Q: The target is a DUF7041 domain-containing protein from Arthropoda.

Target sequence: MKEPSDSSDGKAVSHFEVSRIAVKVPPFWRENPAIWFLQLESQFITNGIVQDSTKYHTVVASVETEILSQVSDIITSPPNNDMYKTLKKRLINIFSDSEERRLKKLLQDA

Starting minibinder: SLLKKLIKQFAKDFKKIAKEEKDPEVKKIVEELVDELEVMIEEMDDDDSSNEVYREIVQDFWTKMENNEGASPELLLLIFLLVRLFQ

In silico complex, binder last:
């Protein structure tokens, strides 16, 4: 079986390469977290990752500590079910609201 | 500590996997891993994230599981993510 190779396009990605799996996680996209999750979910489908908890752990391992600090309530006390679903919703809400607020502030200062 | 809480979350997932696992060798390895994680949770000080002993323990389980053809790809990823936690 051929090993996956790193990207040659100059964009850094996180790779979780194991014997039978290669999950390639792009850097978290603060400006468009919804699309980042679509990209990540494409990787889950390609690699046969189906469990909500596995997806949750993948996100926790892939995002920067600063981002995790903004969802620390979930990370320290996750729900019994839907851990990934809950984390995904929160991250999309936090960073979509932040980008909208930043754009509104830029327009007001102009 | 955040580390202990993440280890508890992994242990919960591995317990569920062990209950449902049909391959007896894979099941045994996962059960042993859960036992070791529970010991770590009891003994670990807060802020022990770089402790070499804990890293070696989880690495050994990854090696055992990687060499087992009965292990599912998703189980291998989950153990690999656990190993990354101690890096």
């Amino acid at each position: 079986m051929k090993e996956p190779s790193d990207s040659s396009d100059g964009k850094a990605v996180s790779h979780f390469e194991v014997s039978r799996i290669a999950v390639k996680v792009p850097p978290f996209w603060r400006e468009n977290p919804a699309i980042w999750f679509l990209q990540l979910e494409s990787q889950f489908i390609t690699n046969g990752i189906v469990q909500d908890s596995t997806k949750y752990h993948t996100v926790v391992a892939s995002v920067e500590t600063e981002i995790l600090s903004q969802v620390s309530d979930i990370i320290t006390s996750p729900p019994n079910n839907d851990m990934y679903k809950t984390l995904k919703k929160r991250l999309i809400n936090i960073f979509s609201d932040s980008e909208e607020r930043r754009l509104k502030k830029l327009l007001q200062d102009a | 500590s955040l580390l202990k809480k993440l280890i508890k979350q992994f242990a919960k997932d591995f317990k569920k996997i062990a209950k449902e696992e049909k391959d007896p060798e894979v099941k045994k390895i996962v059960e042993e891993l859960v036992d070791e994680l529970e010991v770590m949770i009891e003994e670990m000080d807060d802020d022990d994230s770089s402790n070499e002993v804990y890293r070696e323990i989880v690495q050994d389980f990854w090696t055992k599981m990687e060499n087992n053809e009965g292990a599912s790809p998703e189980l291998l990823l989950l153990i690999f993510l656990l190993v990354r936690l101690f890096q």

A: All structures and binding effects here come from a prediction model, so they are presumably sensible estimates, but none is measured.

Q: What comes of changing the binder's glutamine 9 to lysine, leucine 78 to glutamine and leucine 81 to isoleucine?

A: Gln9 hydrogen-bonds to the target's Tyr56 and Ile75 backbone. Leu78 rests on target Thr54 and His57, and Leu81 on Phe16, His57 and Thr58. The variant scores about level with the start, which remains the reference. The pose shifts: Lys9 lies against target Tyr56, His57, Pro78 and Met83, Gln78 hydrogen-bonds to Ser53 and Thr54, and Ile81 keeps leucine's partners. New contacts may offset lost ones.

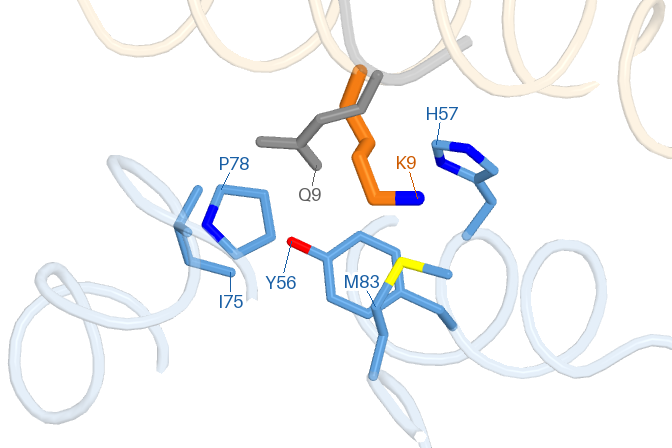
Glutamine 9 to lysine near target Tyr56, His57 and Pro78, with the old side chain gray, the new orange and target residues blue. Here and below, any dashes link polar atoms that lie close in one sampled model; the text goes by what most predictions agree on, which may be fewer bonds.

Q: And leucine 2 to isoleucine, phenylalanine 10 to aspartate and phenylalanine 80 to tryptophan?

A: These touch target Ile75, His57 and Phe16, respectively. The variant comes out far behind in the prediction, with no reliable placement. Putting a charge at the packed position 10 may be costly, but that replacement isn't isolated.

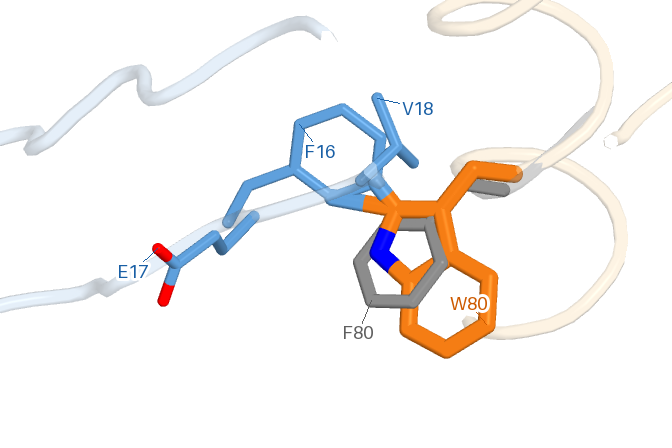
Phenylalanine 80 to tryptophan, with target Phe16, Glu17 and Val18.

Q: What about lysine 5 to asparagine, leucine 6 to lysine and glutamate 74 to lysine?

A: Lys5 rests on target Thr76, and Leu6 grazes Val60 and Ile75. Glu74 hydrogen-bonds to target Thr54 and the backbone of Val50 and Gln51. This scores far below the reference, and its pose is uncertain. A lysine side chain cannot accept hydrogen bonds, so it probably suits Glu74's site poorly.

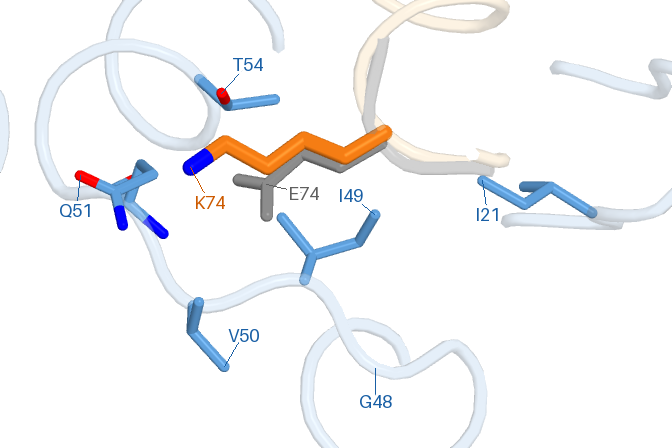
Glutamate 74 to lysine, overlaid on the reference pose near target Val50, Gln51 and Thr54.

Q: How about glutamate 69 to proline, leucine 78 to threonine and arginine 84 to tryptophan?

A: Glu69, in a loop, brushes target Arg20. Leu78 meets target Thr54 and His57, and Arg84 meets Phe16. The prediction puts this variant behind. Pro69 and Trp84 keep the same partners, while Thr78 hydrogen-bonds to target Thr54 but leaves His57. Gln78 also leaves His57 without an overall penalty, so the contacts don't settle the cause.

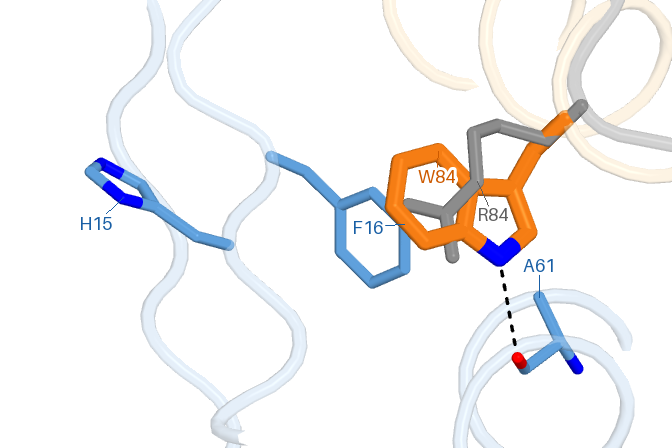
Arginine 84 to tryptophan, with target His15, Phe16 and Ala61.

Q: Leucine 6 to threonine, lysine 12 to alanine and leucine 81 to isoleucine?

A: Leu6 skims target Val60 and Ile75, Lys12 hydrogen-bonds to target Asn80, and Leu81 covers target Phe16, His57 and Thr58. The variant scores below the reference. Ile81 keeps those contacts, but Thr6 and Ala12 make no lasting ones, and binder Gln9 loses its hydrogen bonds. A looser first helix may be responsible.

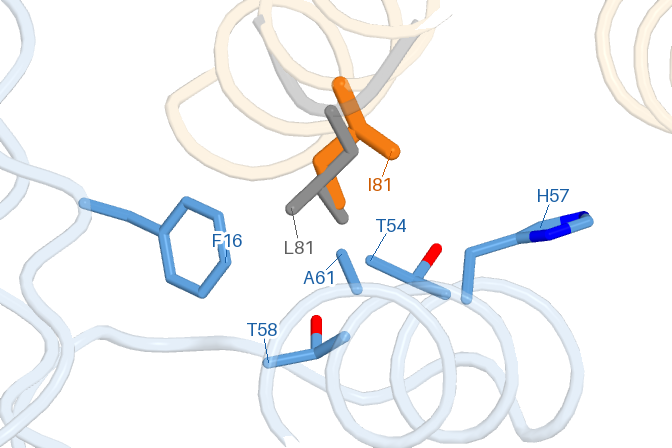
Leucine 81 to isoleucine, with target Phe16, His57 and Thr58.

Q: What follows from leucine 2 to phenylalanine, phenylalanine 10 to valine and proline 73 to serine?

A: Their target partners are Ile75, His57 and Ile21, in that order. The result is far behind in the prediction. Phe2 adds target Leu68 and Val10 retains His57, but Ser73 only grazes Arg20, Ile21 and Asn47. Lost proline packing and valine's weak preference for helices could both contribute.

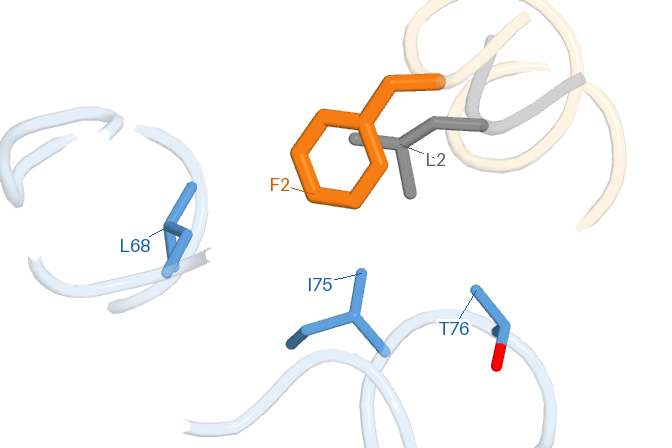
Leucine 2 to phenylalanine, with target Leu68, Ile75 and Thr76.

Q: And glutamine 9 to tryptophan, alanine 71 to glutamate and leucine 81 to tyrosine?

A: Gln9 bonds to target Tyr56 and Ile75, Ala71's backbone bonds to target Arg20, and Leu81 sits against target Phe16, His57 and Thr58. This variant scores far below the reference and has no dependable pose. Two large rings may crowd the interface.

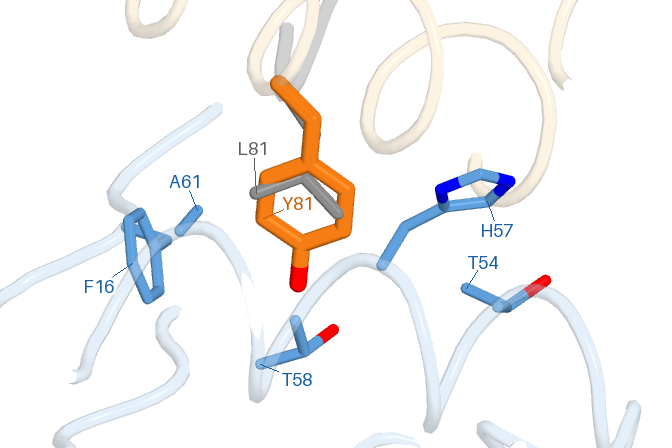
Leucine 81 to tyrosine, overlaid on the reference pose near target Phe16, His57 and Thr58.

Q: What about leucine 2 to arginine, glutamate 66 to tyrosine and glutamate 69 to proline?

A: Leu2 leans on target Ile75, Glu66 hydrogen-bonds to target Ser19, and Glu69 brushes target Arg20. The variant comes out far behind in the prediction. Tyr66 reaches target Phe16, Glu17 and Arg20, and Pro69 still brushes Arg20, but Arg2 only skims the area around Ile75. Binder Gln9 also loses its hydrogen bonds. A charge at position 2 probably suits that hydrophobic patch poorly.

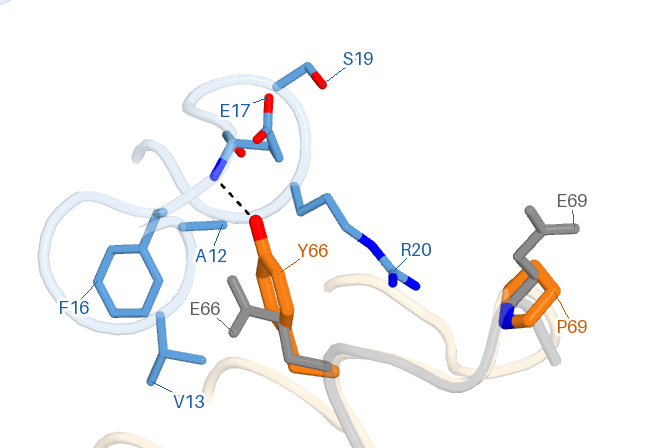
Glutamate 66 to tyrosine and glutamate 69 to proline, with target Phe16, Glu17, Ser19 and Arg20.

Q: Aspartate 13 to methionine, leucine 76 to lysine and leucine 78 to arginine?

A: Asp13 hydrogen-bonds to target His57, Leu76 grazes target Arg20, and Leu78 rests on target Thr54 and His57. The prediction places this far behind, without a trustworthy pose. Two new positive charges may disrupt the fourth helix's hydrophobic packing.

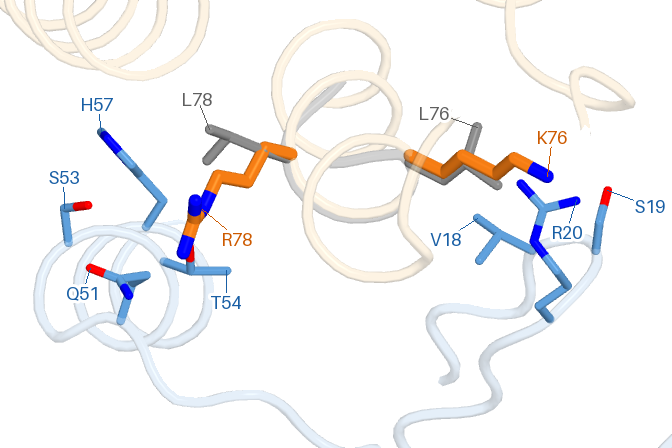
Leucine 78 to arginine and leucine 76 to lysine, overlaid on the reference pose near target Arg20, Thr54 and His57.

Q: How do leucine 2 to asparagine, glutamine 9 to glutamate and aspartate 13 to tyrosine fare?

A: Together these first-helix residues contact target Ile75, Tyr56, Pro78 and His57. The variant scores far below the reference. Its placement is unresolved, so weakened packing and hydrogen bonding along that helix is only a guess.

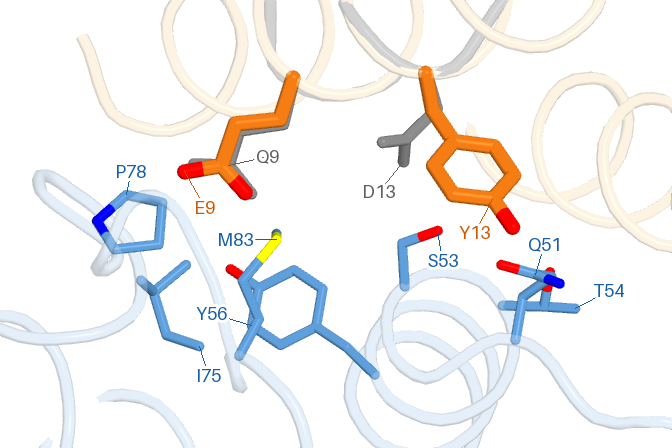
Glutamine 9 to glutamate and aspartate 13 to tyrosine, overlaid on the reference pose near target Ser53, Tyr56 and Ile75.

Q: And phenylalanine 10 to leucine, leucine 77 to lysine and leucine 78 to proline?

A: Phe10 meets target His57, Leu77 meets target Ile49 and Thr54, and Leu78 spans target Thr54 and His57. This comes out far behind in the prediction, with no settled pose. Proline likely distorts the fourth helix, while lysine brings charge to a hydrophobic contact.

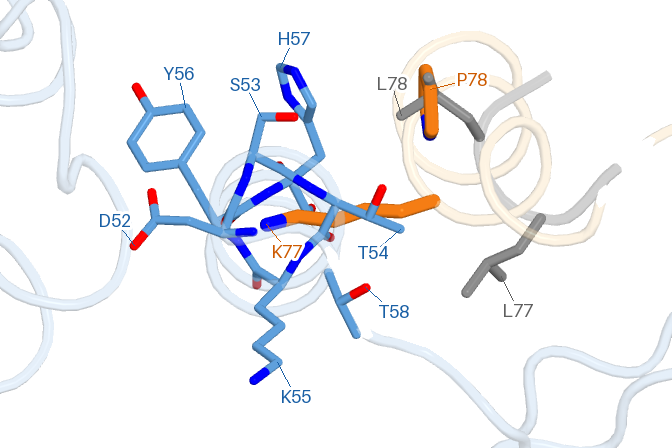
Leucine 77 to lysine and leucine 78 to proline, overlaid on the reference pose near target Thr54, His57 and Thr58.

Q: What about lysine 5 to valine, glutamate 74 to aspartate and leucine 81 to alanine?

A: Lys5 touches target Thr76, Glu74 bonds to target Val50, Gln51 and Thr54, and Leu81 covers target Phe16, His57 and Thr58. The variant scores above the start and becomes the reference, carrying all three replacements forward. Asp74 keeps the hydrogen bonds, Val5 grazes target Ile75 and Thr76, and Ala81 retains only His57. Binder Phe80 leaves target Phe16, while Leu77 gains target Val23, Phe44 and Thr58. Shorter side chains at 74 and 81 may let Leu77 settle deeper, though no single replacement can take the credit.

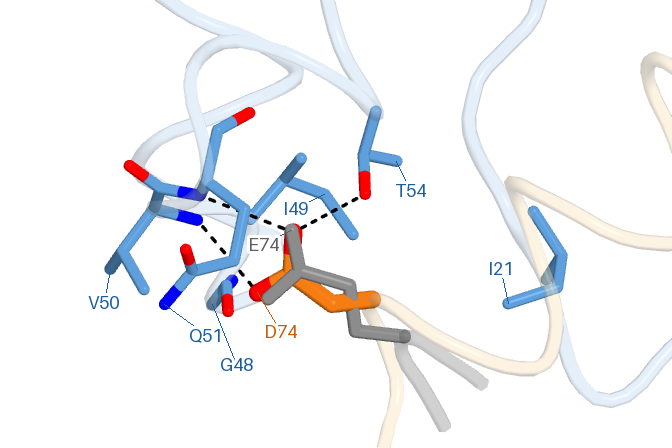
Glutamate 74 to aspartate, with target Ile49, Val50, Gln51 and Thr54.

Q: Glutamine 9 to tyrosine, glutamate 69 to tryptophan and aspartate 74 to valine?

A: Gln9 still bonds to target Tyr56 and Ile75, Glu69 brushes target Arg20, and Asp74 bonds to target Val50, Gln51 and Thr54. Against the new reference, this falls far behind in the prediction and lacks a reliable pose. Valine cannot make the carboxylate's hydrogen bonds, a plausible cause alongside the added bulk.

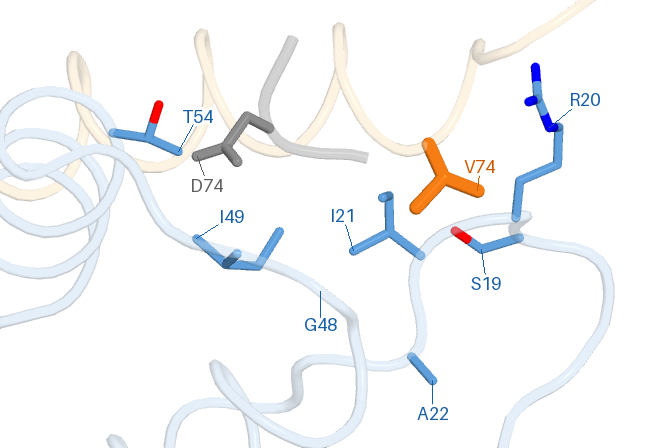
Aspartate 74 to valine, overlaid on the reference pose near target Ile21, Ile49 and Thr54.

Q: How about phenylalanine 10 to leucine, glutamate 66 to methionine and leucine 77 to arginine?

A: Phe10 rests on target His57, and Glu66 now only skims Val18, Ser19 and Arg20. Leu77 nestles among target Ile21, Val23, Phe44, Ile49, Thr54 and Thr58. The variant scores far below the reference. Leu10 keeps target His57, and Met66 meets Glu17 and Ile21. Arg77 hydrogen-bonds to target Thr58 and the Val23 backbone but loses Ile21 and Phe44. Those bonds probably cannot repay burying a charge in a largely hydrophobic pocket.

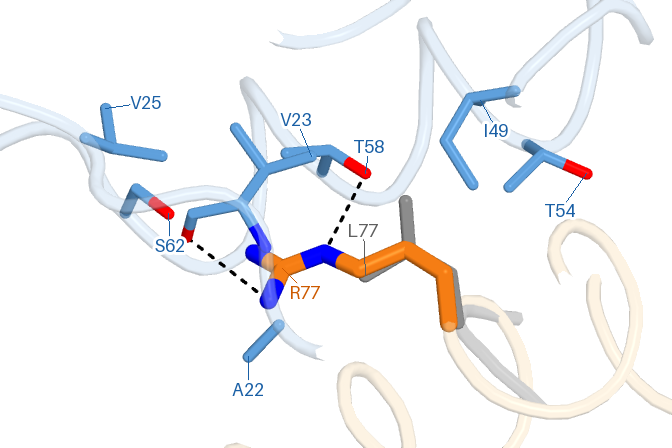
Leucine 77 to arginine, with target Val23, Ile49, Thr54 and Thr58.

Q: And leucine 6 to asparagine, phenylalanine 10 to methionine and leucine 76 to glycine?

A: In this reference, Leu6 lies against target Val60 and Ile75, Phe10 against His57, and Leu76 against Arg20 and Ile21. The prediction is roughly a tie, so the reference stays. Met10 keeps target His57, while Asn6 and Gly76 make only faint contact. New packing by binder Leu2 and Gln9 may compensate.

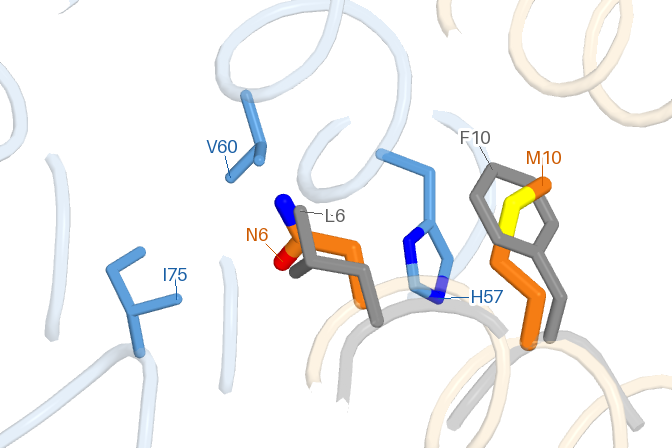
Leucine 6 to asparagine and phenylalanine 10 to methionine, with target His57, Val60 and Ile75.

Q: What comes of aspartate 13 to lysine, proline 73 to tyrosine and aspartate 74 to asparagine?

A: Asp13 bonds to target His57, Pro73 lightly touches target Ile21 and Asn47 through Ile49, and Asp74 bonds to target Val50, Gln51 and Thr54. This scores far below the reference, with its placement in doubt. The target backbone may prefer a charged acceptor at 74, or Tyr73 may not fit.

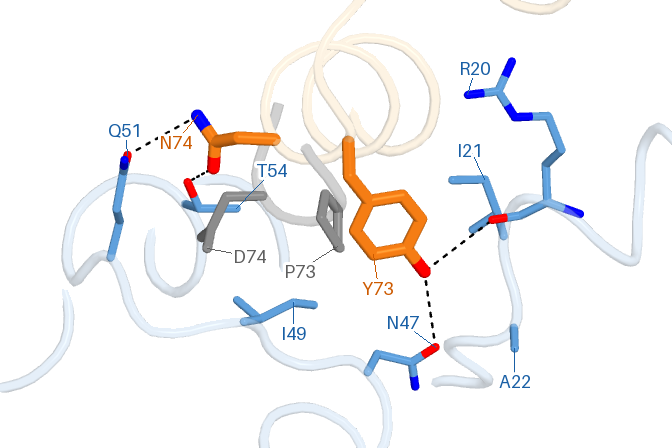
Aspartate 74 to asparagine and proline 73 to tyrosine, with target Ile21, Ile49, Gln51 and Thr54.

Q: Leucine 6 to phenylalanine, phenylalanine 10 to tyrosine and aspartate 13 to arginine?

A: Leu6 contacts target Val60 and Ile75, while Phe10 and Asp13 share target His57. The variant scores about even and is not carried forward. Both rings keep their predecessors' partners, and Arg13 hydrogen-bonds to target Ser53 instead. The preserved packing may explain the tie, despite hydrogen bonds lost from binder Gln9 and Ala71.

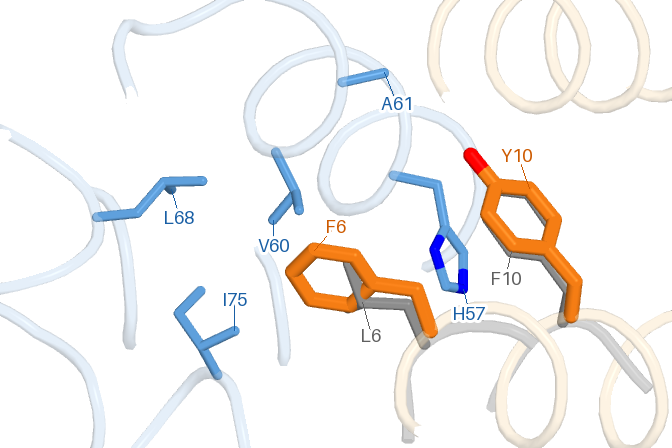
Leucine 6 to phenylalanine and phenylalanine 10 to tyrosine, with target His57, Val60 and Ile75.

Q: What about leucine 6 to isoleucine, threonine 63 to arginine and glutamate 66 to aspartate?

A: Leu6 sits on target Val60 and Ile75, Thr63 has no consistent target partner, and Glu66 skims target Val18 through Arg20. This variant comes out ahead in the prediction and becomes the reference, with all three replacements kept. Ile6 holds the same partners, and Arg63 still has none. Asp66 rests on target Ser19 and bonds through its backbone to Arg20. Binder Leu2 gains target Ile75, Gln9 trades its hydrogen bonds for packing against target His57 and Met83, and Leu77 loses target Thr58. A closer fit to the target's Arg20 loop may help, but the replacements aren't tested separately.

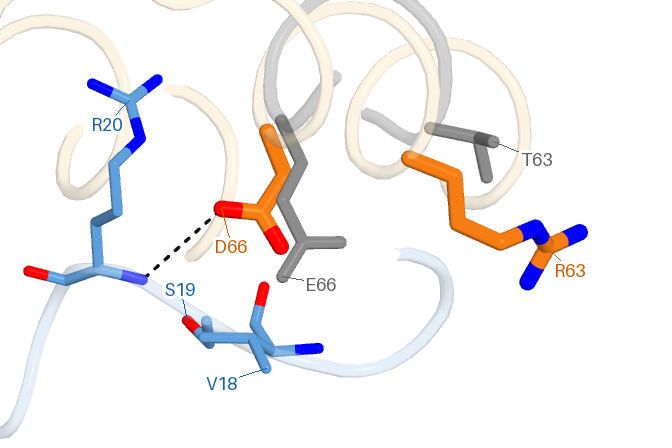
Glutamate 66 to aspartate and threonine 63 to arginine, with target Val18, Ser19 and Arg20.

Q: Which design is best overall?

A: The one carrying Val5, Ile6, Arg63, Asp66, Asp74 and Ala81. It scores above the start, and its interface is predicted with confidence.

Final sequence: SLLKVIIKQFAKDFKKIAKEEKDPEVKKIVEELVDELEVMIEEMDDDDSSNEVYREIVQDFWRKMDNNEGASPDLLLLIFALVRLFQ

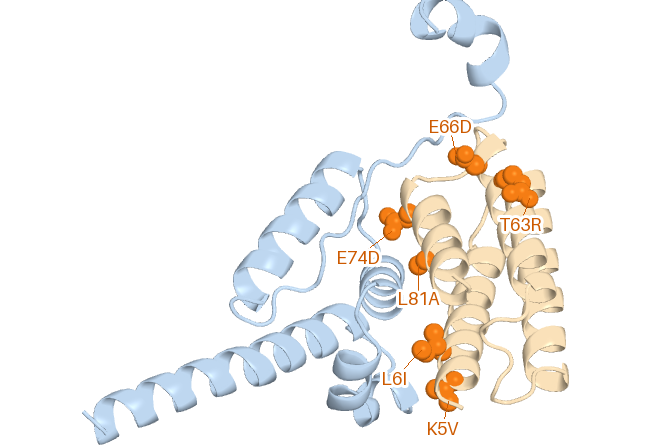
The whole final complex, with the target pale blue, the binder pale orange and side chains that differ from the start as orange spheres.

Q: What does this target want from a binder?

A: Replacements come in groups, so these lessons are inferences. The predictions favor a fourth helix with a carboxylate at 74, bonding to target Thr54 and the Val50 and Gln51 backbone, and leucine at 77, among target Ile21, Val23, Phe44 and Ile49. Leucine at 78 and a small alanine at 81 suit the surface around target His57.

On the first helix, they favor aliphatic residues at 2, 5 and 6 by target Val60, Ile75 and Thr76, although position 6 is flexible. Binder Gln9, Phe10 and Asp13 gather around target His57, with methionine or tyrosine tolerated at 10 and arginine at 13. The binder backbone at 65, 66, 68 and 71 hydrogen-bonds to target Arg20.

The predictions disfavor variants that remove the acid at 74, put charge at 2, 10, 77 or 78, place proline at 78, or add large rings at 9, 73 or 81.